Student: Which surface of protein 5.3 from phage T7 does this nanobody cover? Here are the sequences.

Target: MNERHLTGAASEMLVAYKFTKAGYTVYYPMLTQSKEDLVVCKDGKFSKVQVKTATTVQTNTGDAKQVRLGGCGRSEYKDGDFDILAVVVDEDVLIFTWDEVKGKTSMCVGKRNKGIKL

Starting nanobody: QVQLVESGGGLVQAGGSLRLSCAASGRDADKYTIGWFRRAPGKEREFVATILGLLDKEFYTDSVKGRFTISRDHAKNTVSLQMNSLRPEDTAVYYCAATRGISGYGLEEKYAYWGQGTRVTVSA

Modelled complex:
């Protein structure tokens, strides 16, 4: 298991921790056929969660945190794949809705795309 | 799209309480962030409180913290604003508003759908 796999696993654990602390029950898909990384439930309502770890990229104005949501000019996700995008930045989890991110191939997390800290 | 109907406004004495309701109907109404905004006479509309879609996390403007409580009834698709310890400066028309996003919850320009408003008058 390489460093990227360990980082992804740690991010999923952090997201699960944060949702559990916020009063959600957390479910993992048993198989890898689904797009979502986990499902959270509170008050009988289930939400599909996709987890992404932000990476540092260099921009004209300095370093930025970015997540990749697709490639080759095409978004990786379609409607119904998830309800919530959970972006891990260091030890923080920032929440975005599908509607806020649909159609994007990448997103810089920061001033324009702040999300909600979980 | 979603339709919003406010109710529960009225006249109340200072120190009293009112409960406003916002009934949301339409496709995926439960996924919307619902915010309450208010417009006092002669002032611009300002943010009061919000309950985020999907997460039910609550946010309040500073002047109402500890006095107002926002809540969502998922079964009825209704968001309520319980207003306690009312003051004359809380007098305003209160609007509920809805958006599919969560990031701009305090910014009225992020809300696509608006109710007609309900008047709250707090007498001295």
């Amino acid at each position: 298991m390489n460093e990227r796999h360990l980082t992804g696993a740690a991010s999923e654990m952090l997201v699960a921790y944060k949702f559990t602390k916020a009063g959600y029950t957390v479910y993992y898909p048993m198989l890898t056929q689904s797009k979502e990384d986990l499902v959270v439930c509170k008050d009988g309502k289930f939400s599909k969660v996709q987890v992404k770890t932000a990476t540092t990229v260099q921009t004209n104005t300095g370093d930025a945190k970015q997540v990749r949501l697709g490639g080759c000019g095409r978004s990786e996700y379609k409607d119904g794949d998830f309800d919530i995008l959970a972006v891990v930045v260091d030890e923080d989890v920032l929440i975005f809705t599908w509607d806020e991110v649909k159609g994007k191939t990448s997103m810089c997390v920061g001033k324009r795309n702040k999300g909600i800290k979980l | 799209q979603v339709q919003l109907v406010e109710s529960g406004g009225g006249l109340v004495q200072a120190g009293g309480s009112l409960r406003l309701s916002c009934a949301a109907s339409g496709r995926d109404a439960d996924k919307y962030t619902i915010g309450w905004f208010r417009r006092a006479p002669g002032k611009e509309r300002e943010f009061v409180a919000t309950i985020l879609g999907l997460l039910d996390k609550e946010f309040y403007t500073d002047s109402v913290k500890g006095r107002f409580t926002i809540s969502r009834d998922h079964a009825k698709n209704t968001v309520s604003l319980q207003m306690n310890s009312l003051r004359p400066e809380d007098t305003a028309v209160y609007y509920c508003a809805a958006t599919r996003g969560i990031s701009g919850y305090g910014l009225e320009e992020k809300y696509a759908y608006w109710g007609q408003g309900t008047r709250v008058t707090v007498s001295a």

Tutor: It covers a patch of strands and neighboring helices and loops, where target Ile84, Ile95, Phe96 and Ile116 offer hydrophobic surface bordered by charged Lys45, Asp83, Asp99 and Glu100. Every structure and binding outcome here is computed, with none measured. Numbering runs sequentially along each chain, without an antibody scheme. Each round mutates the template, meaning the best nanobody so far.

Student: What happens with Leu54Phe in CDR2 and Arg100His in CDR3?

Tutor: The pair is predicted to impair binding. Leu54 originally rests against target Ile84 and Thr97, while Arg100 forms a salt bridge with target Asp99. A mostly neutral histidine may lose that attraction, but the variant cannot be placed reliably, so the cause is uncertain.

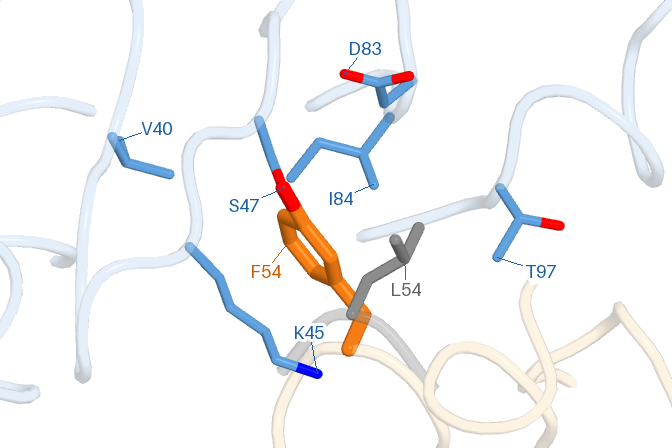
Leu54Phe is shown with the old side chain gray, the new one orange, and target residues including Ile84 and Thr97 blue. Throughout, dashed lines are the polar contacts of just the one model drawn; the text follows the consensus of the predictions, so the two can differ.

Student: And Lys57Met, Gly101Leu and Gly106Tyr?

Tutor: Predicted affinity is higher, and this becomes the template. In CDR2, Met57 trades a hydrogen bond to the backbone of target Lys117 for packing against target Ile116 and Leu118. In CDR3, Leu101 lies against target Glu100, which glycine only grazes, while Tyr106 makes no lasting contact. Binder Leu55 also gains packing against target Phe19, Tyr24 and Ile84. Burying more nonpolar surface plausibly helps, though no single mutation can take the credit.

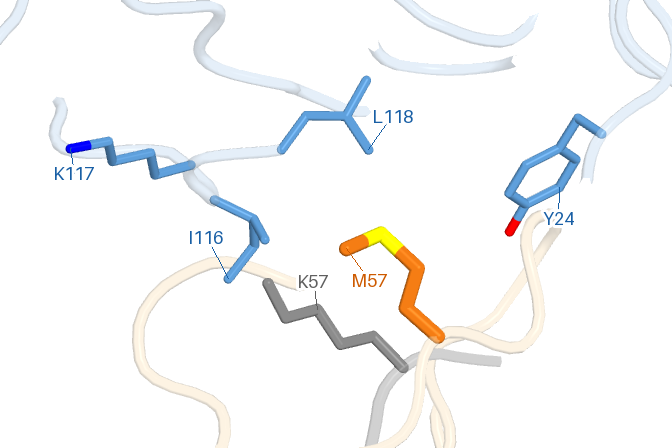
Lys57Met is shown beside target Ile116, Lys117 and Leu118.

Student: What about Ile102Arg and Ser103Tyr in CDR3?

Tutor: This is expected to be a far weaker binder. In the template, Ile102 nestles against target Ile95, Phe96, Thr97 and Ile116, and Ser103 hydrogen-bonds to target Glu100. No dependable arrangement emerges for the variant. Arginine probably brings charge into a hydrophobic site, and tyrosine may be too bulky to replace serine.

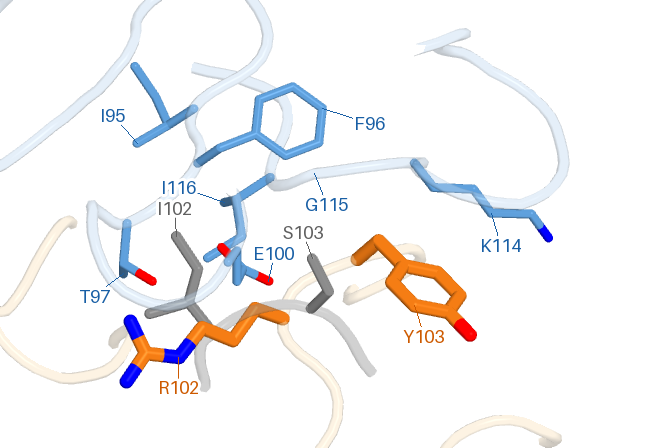
Ile102Arg and Ser103Tyr appear with target Ile95, Phe96, Glu100 and Ile116.

Student: How do Asp56Gly, Met57Leu and Tyr106Asp fare?

Tutor: They are predicted to impair binding. Gly56 removes a negative charge near target Asp43, but Leu57 only brushes target Ile116 and Leu118, perhaps because branched leucine lacks methionine's reach. Binder position 106 still has no steady partner.

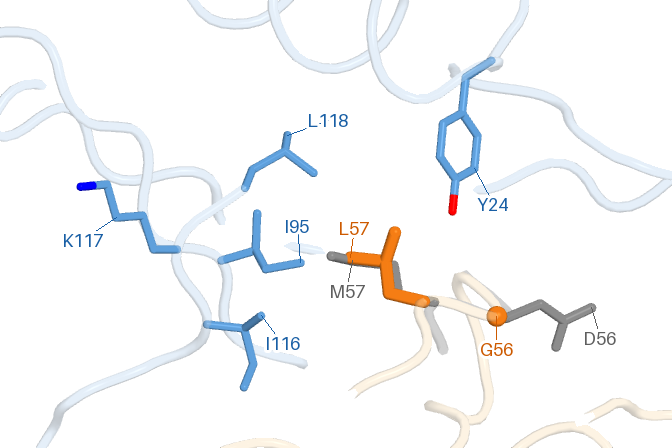
Met57Leu and Asp56Gly are drawn near target Tyr24, Ile116 and Leu118.

Student: What of Ala29Val, Met57Arg and Leu101Gly?

Tutor: Predicted affinity is probably lower, so the template stays. Arg57 exchanges packing for a hydrogen bond to the backbone of target Lys117, and Gly101 scarcely reaches target Glu100. Binder Leu54 and Leu55 lose some packing too, while Val29 in CDR1 makes no consistent contact. This seems to undo much of the earlier gain in packing.

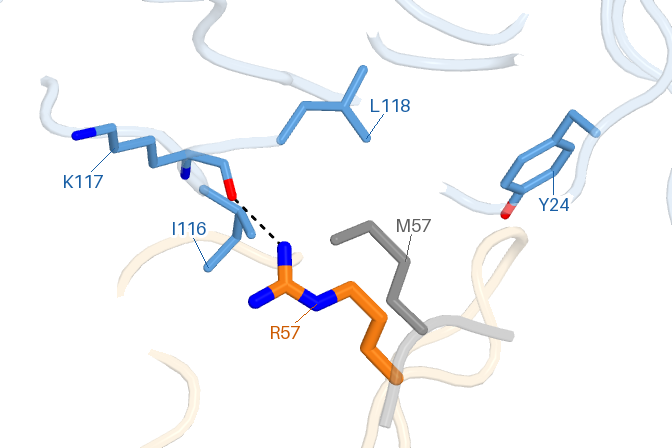
Met57Arg is shown with target Ile116, Lys117 and Leu118.

Student: And Met57Lys, Ile102Leu and Leu107Lys?

Tutor: That combination is predicted to impair binding severely. It alters two residues that pack against target Ile116, along with binder Leu107, which has no regular contact. The modelled placement is too uncertain to show which mutation matters.

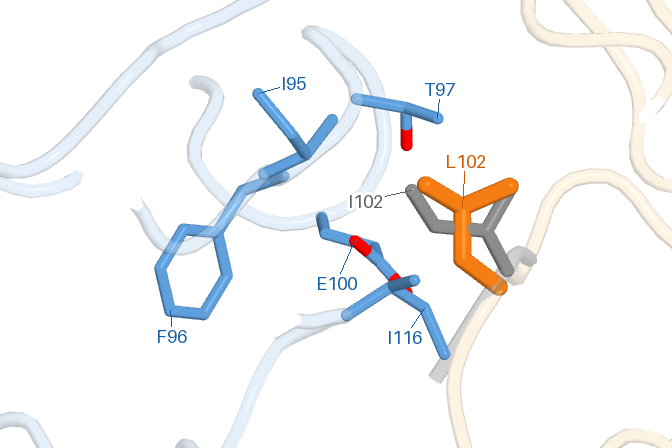
Ile102Leu appears among target Ile95, Phe96, Thr97 and Ile116.

Student: What do Leu54Gln and Arg100Ser do?

Tutor: They are predicted to improve binding slightly, and both carry forward. Gln54 keeps packing against target Asp83 and Ile84 but no longer against Thr97. Ser100 gives up the salt bridge to target Asp99. Glutamine may suit this partly polar edge, but the contacts do not really explain the gain.

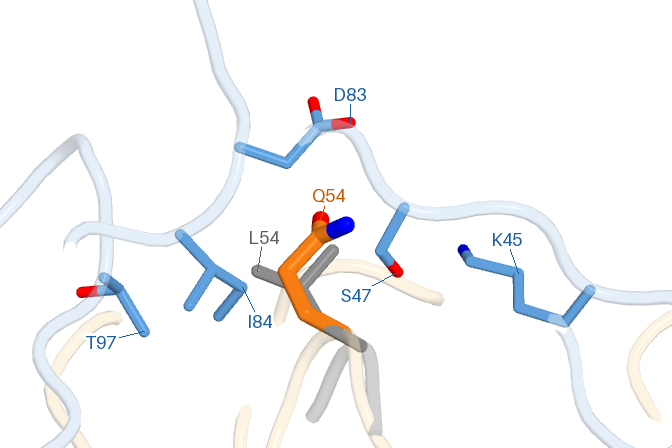
Leu54Gln is shown near target Asp83, Ile84 and Thr97.

Student: How about Leu52Glu, Leu55Asn and Ser103Lys?

Tutor: Predicted affinity is far lower. In the template, Leu52 covers target Ile116, Leu55 covers target Phe19, Tyr24 and Ile84, and Ser103 hydrogen-bonds to target Glu100 and Gly115. The variant has no trustworthy placement, but polar replacements for both leucines likely match those hydrophobic surfaces poorly.

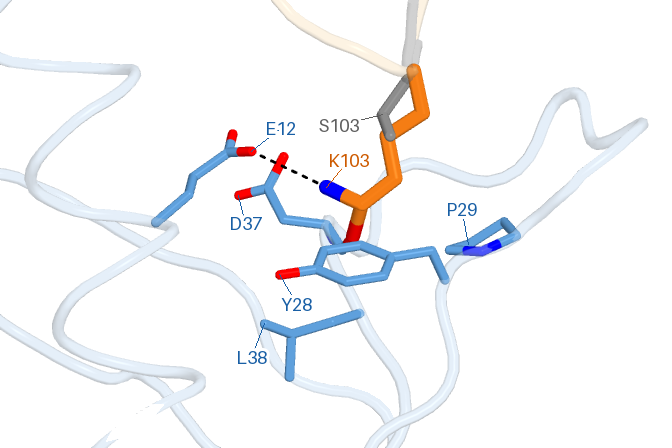
Ser103Lys is drawn near target Glu12, Tyr28 and Asp37, with the template overlaid on the variant's pose.

Student: And Gln54Arg with Leu55Met?

Tutor: This is expected to be a much weaker binder. Arg54 gains a salt bridge to target Asp83, but loses packing against target Ile84 and approaches the target's positive Lys45. Met55 keeps leucine's contacts and adds target Ile95. Charge repulsion may contribute, although the contacts, with gains elsewhere too, hardly explain so large a drop.

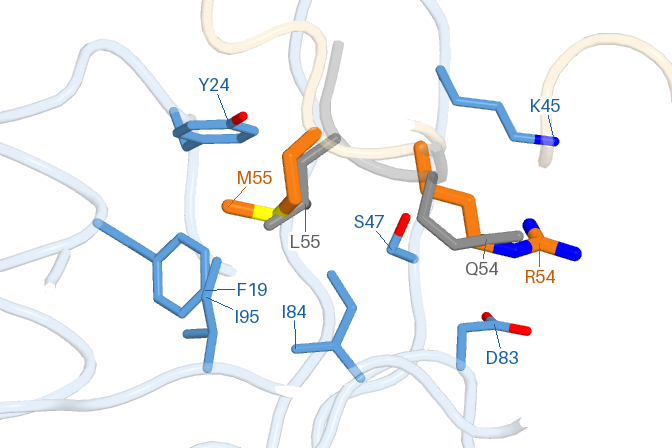
Leu55Met and Gln54Arg appear with target Phe19, Tyr24, Lys45 and Asp83.

Student: What follows from Asp30Gln, Leu55Met and Ile102Leu?

Tutor: They are predicted to impair binding greatly. Asp30 in CDR1 forms a salt bridge with target Lys45, which neutral glutamine cannot reproduce, and the other mutations reshape side chains that cover hydrophobic surface. As in the earlier round containing Ile102Leu, no reliable complex emerges, but neither round isolates that mutation.

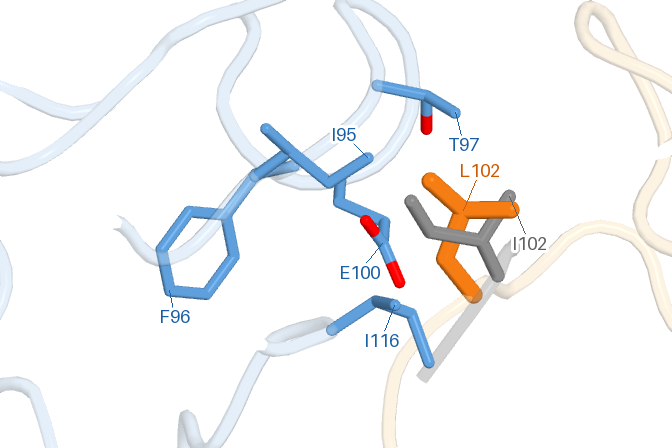
Ile102Leu is shown beside target Ile95, Phe96, Glu100 and Ile116.

Student: What about Gln54Gly, Leu101Gly and Tyr106Asp?

Tutor: Predicted affinity is much lower. Gly54 makes a backbone hydrogen bond to target Ser47, but the glycines surrender packing against target Asp83, Ile84 and Glu100. Binder Ser103 also loses a hydrogen bond to target Glu100, and binder Asp106 stays unengaged. Lost packing and floppier loops may outweigh gains such as a salt bridge from binder Lys31 to target Asp83.

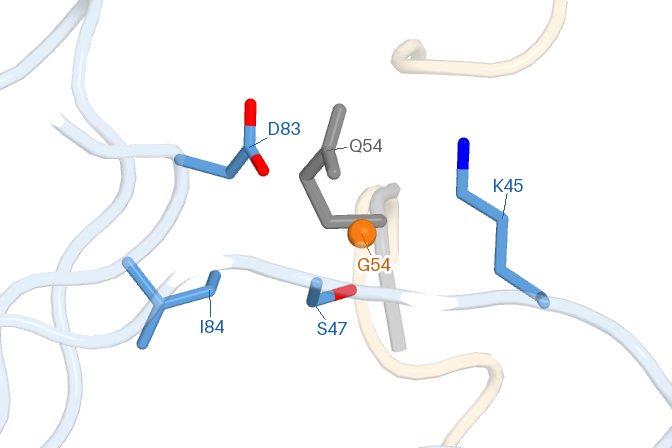
Gln54Gly is drawn with target Ser47, Asp83 and Ile84.

Student: And Ser100Lys with Ile102Tyr?

Tutor: This is expected to be a far stronger binder, and it becomes the template. Where serine hardly touches, Lys100 packs against target Asp99, forms a salt bridge with it, and makes a backbone hydrogen bond to target Thr97. Tyr102 retains isoleucine's contacts and also reaches target Ile84. Charge pairing and fuller hydrophobic coverage may both contribute, even though binder Met57 slips off target Ile116.

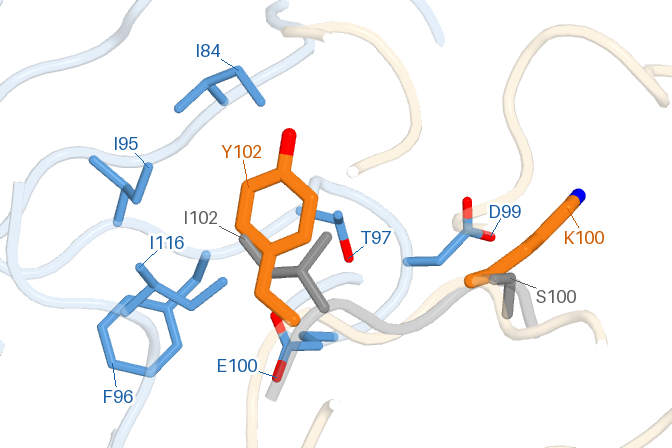
Ile102Tyr and Ser100Lys appear with target Ile84, Ile95, Thr97 and Asp99.

Student: How do Lys100Trp and Ser103Gln compare?

Tutor: They are predicted to impair binding sharply. Trp100 still lies against target Asp99, but without the salt bridge or the hydrogen bond to target Thr97. Gln103 adds hydrogen bonds to the backbone of target Arg112 and Lys114, yet loses serine's side-chain bond to target Glu100. The new loop contacts apparently cannot make up for those lost with the acidic residues.

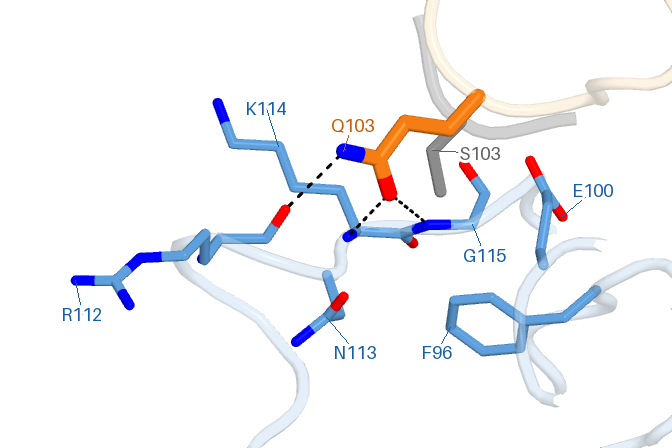
Ser103Gln is shown near target Glu100, Arg112, Asn113 and Lys114.

Student: What happens with Tyr102Glu and Tyr105Val?

Tutor: Predicted affinity is far lower, and the nanobody sits differently. Binder Glu102 merely grazes target Thr97 in place of tyrosine's broad packing, and Val105 only skims target Ile116, which Tyr105 covers. Removing both rings and bringing charge to a hydrophobic patch probably unseats CDR3.

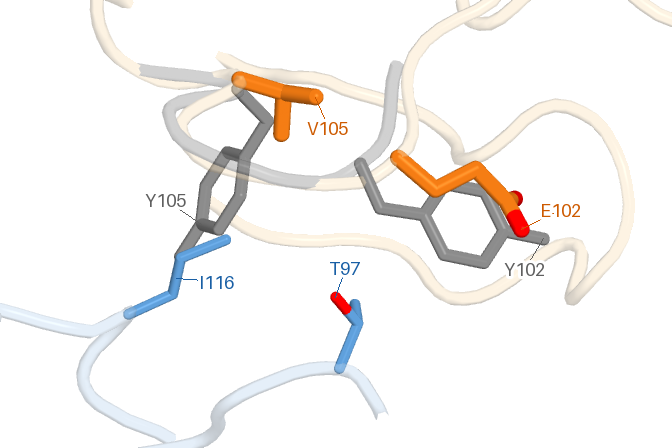
Tyr102Glu and Tyr105Val are drawn near target Thr97 and Ile116, with the template overlaid on the variant's pose.

Student: And Leu55Phe with Leu101Phe?

Tutor: The result is expected to be a weaker binder. Phe55 adds packing against target Ile95, and Phe101 against target Asp99. However, the backbone hydrogen bond to target Tyr24 disappears, and binder Gln54 loses its packing against target Ser47, Asp83 and Ile84. The extra bulk may displace CDR2.

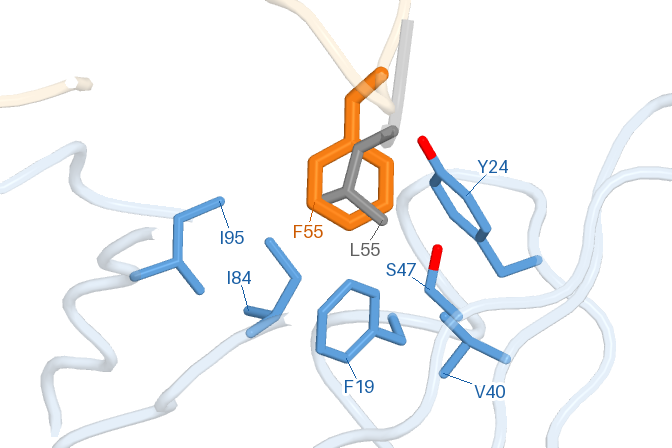
Leu55Phe appears among target Phe19, Tyr24, Ile84 and Ile95.

Student: Which design comes out best overall?

Tutor: The template carrying Leu54Gln, Lys57Met, Arg100Lys, Gly101Leu, Ile102Tyr and Gly106Tyr, whose predicted affinity is far higher than the starting nanobody's: QVQLVESGGGLVQAGGSLRLSCAASGRDADKYTIGWFRRAPGKEREFVATILGQLDMEFYTDSVKGRFTISRDHAKNTVSLQMNSLRPEDTAVYYCAATKLYSGYYLEEKYAYWGQGTRVTVSA

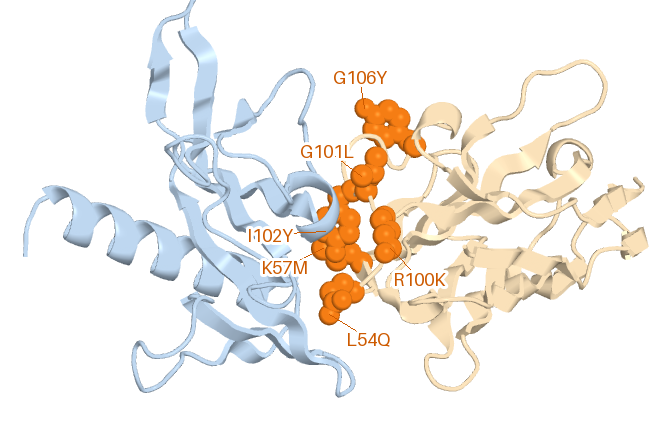
The whole complex shows the target in pale blue and the binder in pale orange, with side chains that differ from the start as orange spheres.

Student: So what does this target want from a binder?

Tutor: The predictions favor a hydrophobic center with matched polar edges. On the binder, that means Tyr102 across the target's strands, Leu55 against target Phe19 and Tyr24, Met57 reaching target Leu118, and Leu52 and Tyr105 over target Ile116.

At the edges, they favor binder Asp30 opposite target Lys45, neutral Gln54 beside target Asp83, and Leu101 and small, polar Ser103 at target Glu100. Binder Lys100 suits target Asp99, although the serine variant suggests that salt bridge is dispensable.

They disfavor designs with charge at binder positions 52 or 102, glycine at 54 or 101, or larger side chains at 55 or 103. Because the mutations come in groups, each of these preferences remains an inference.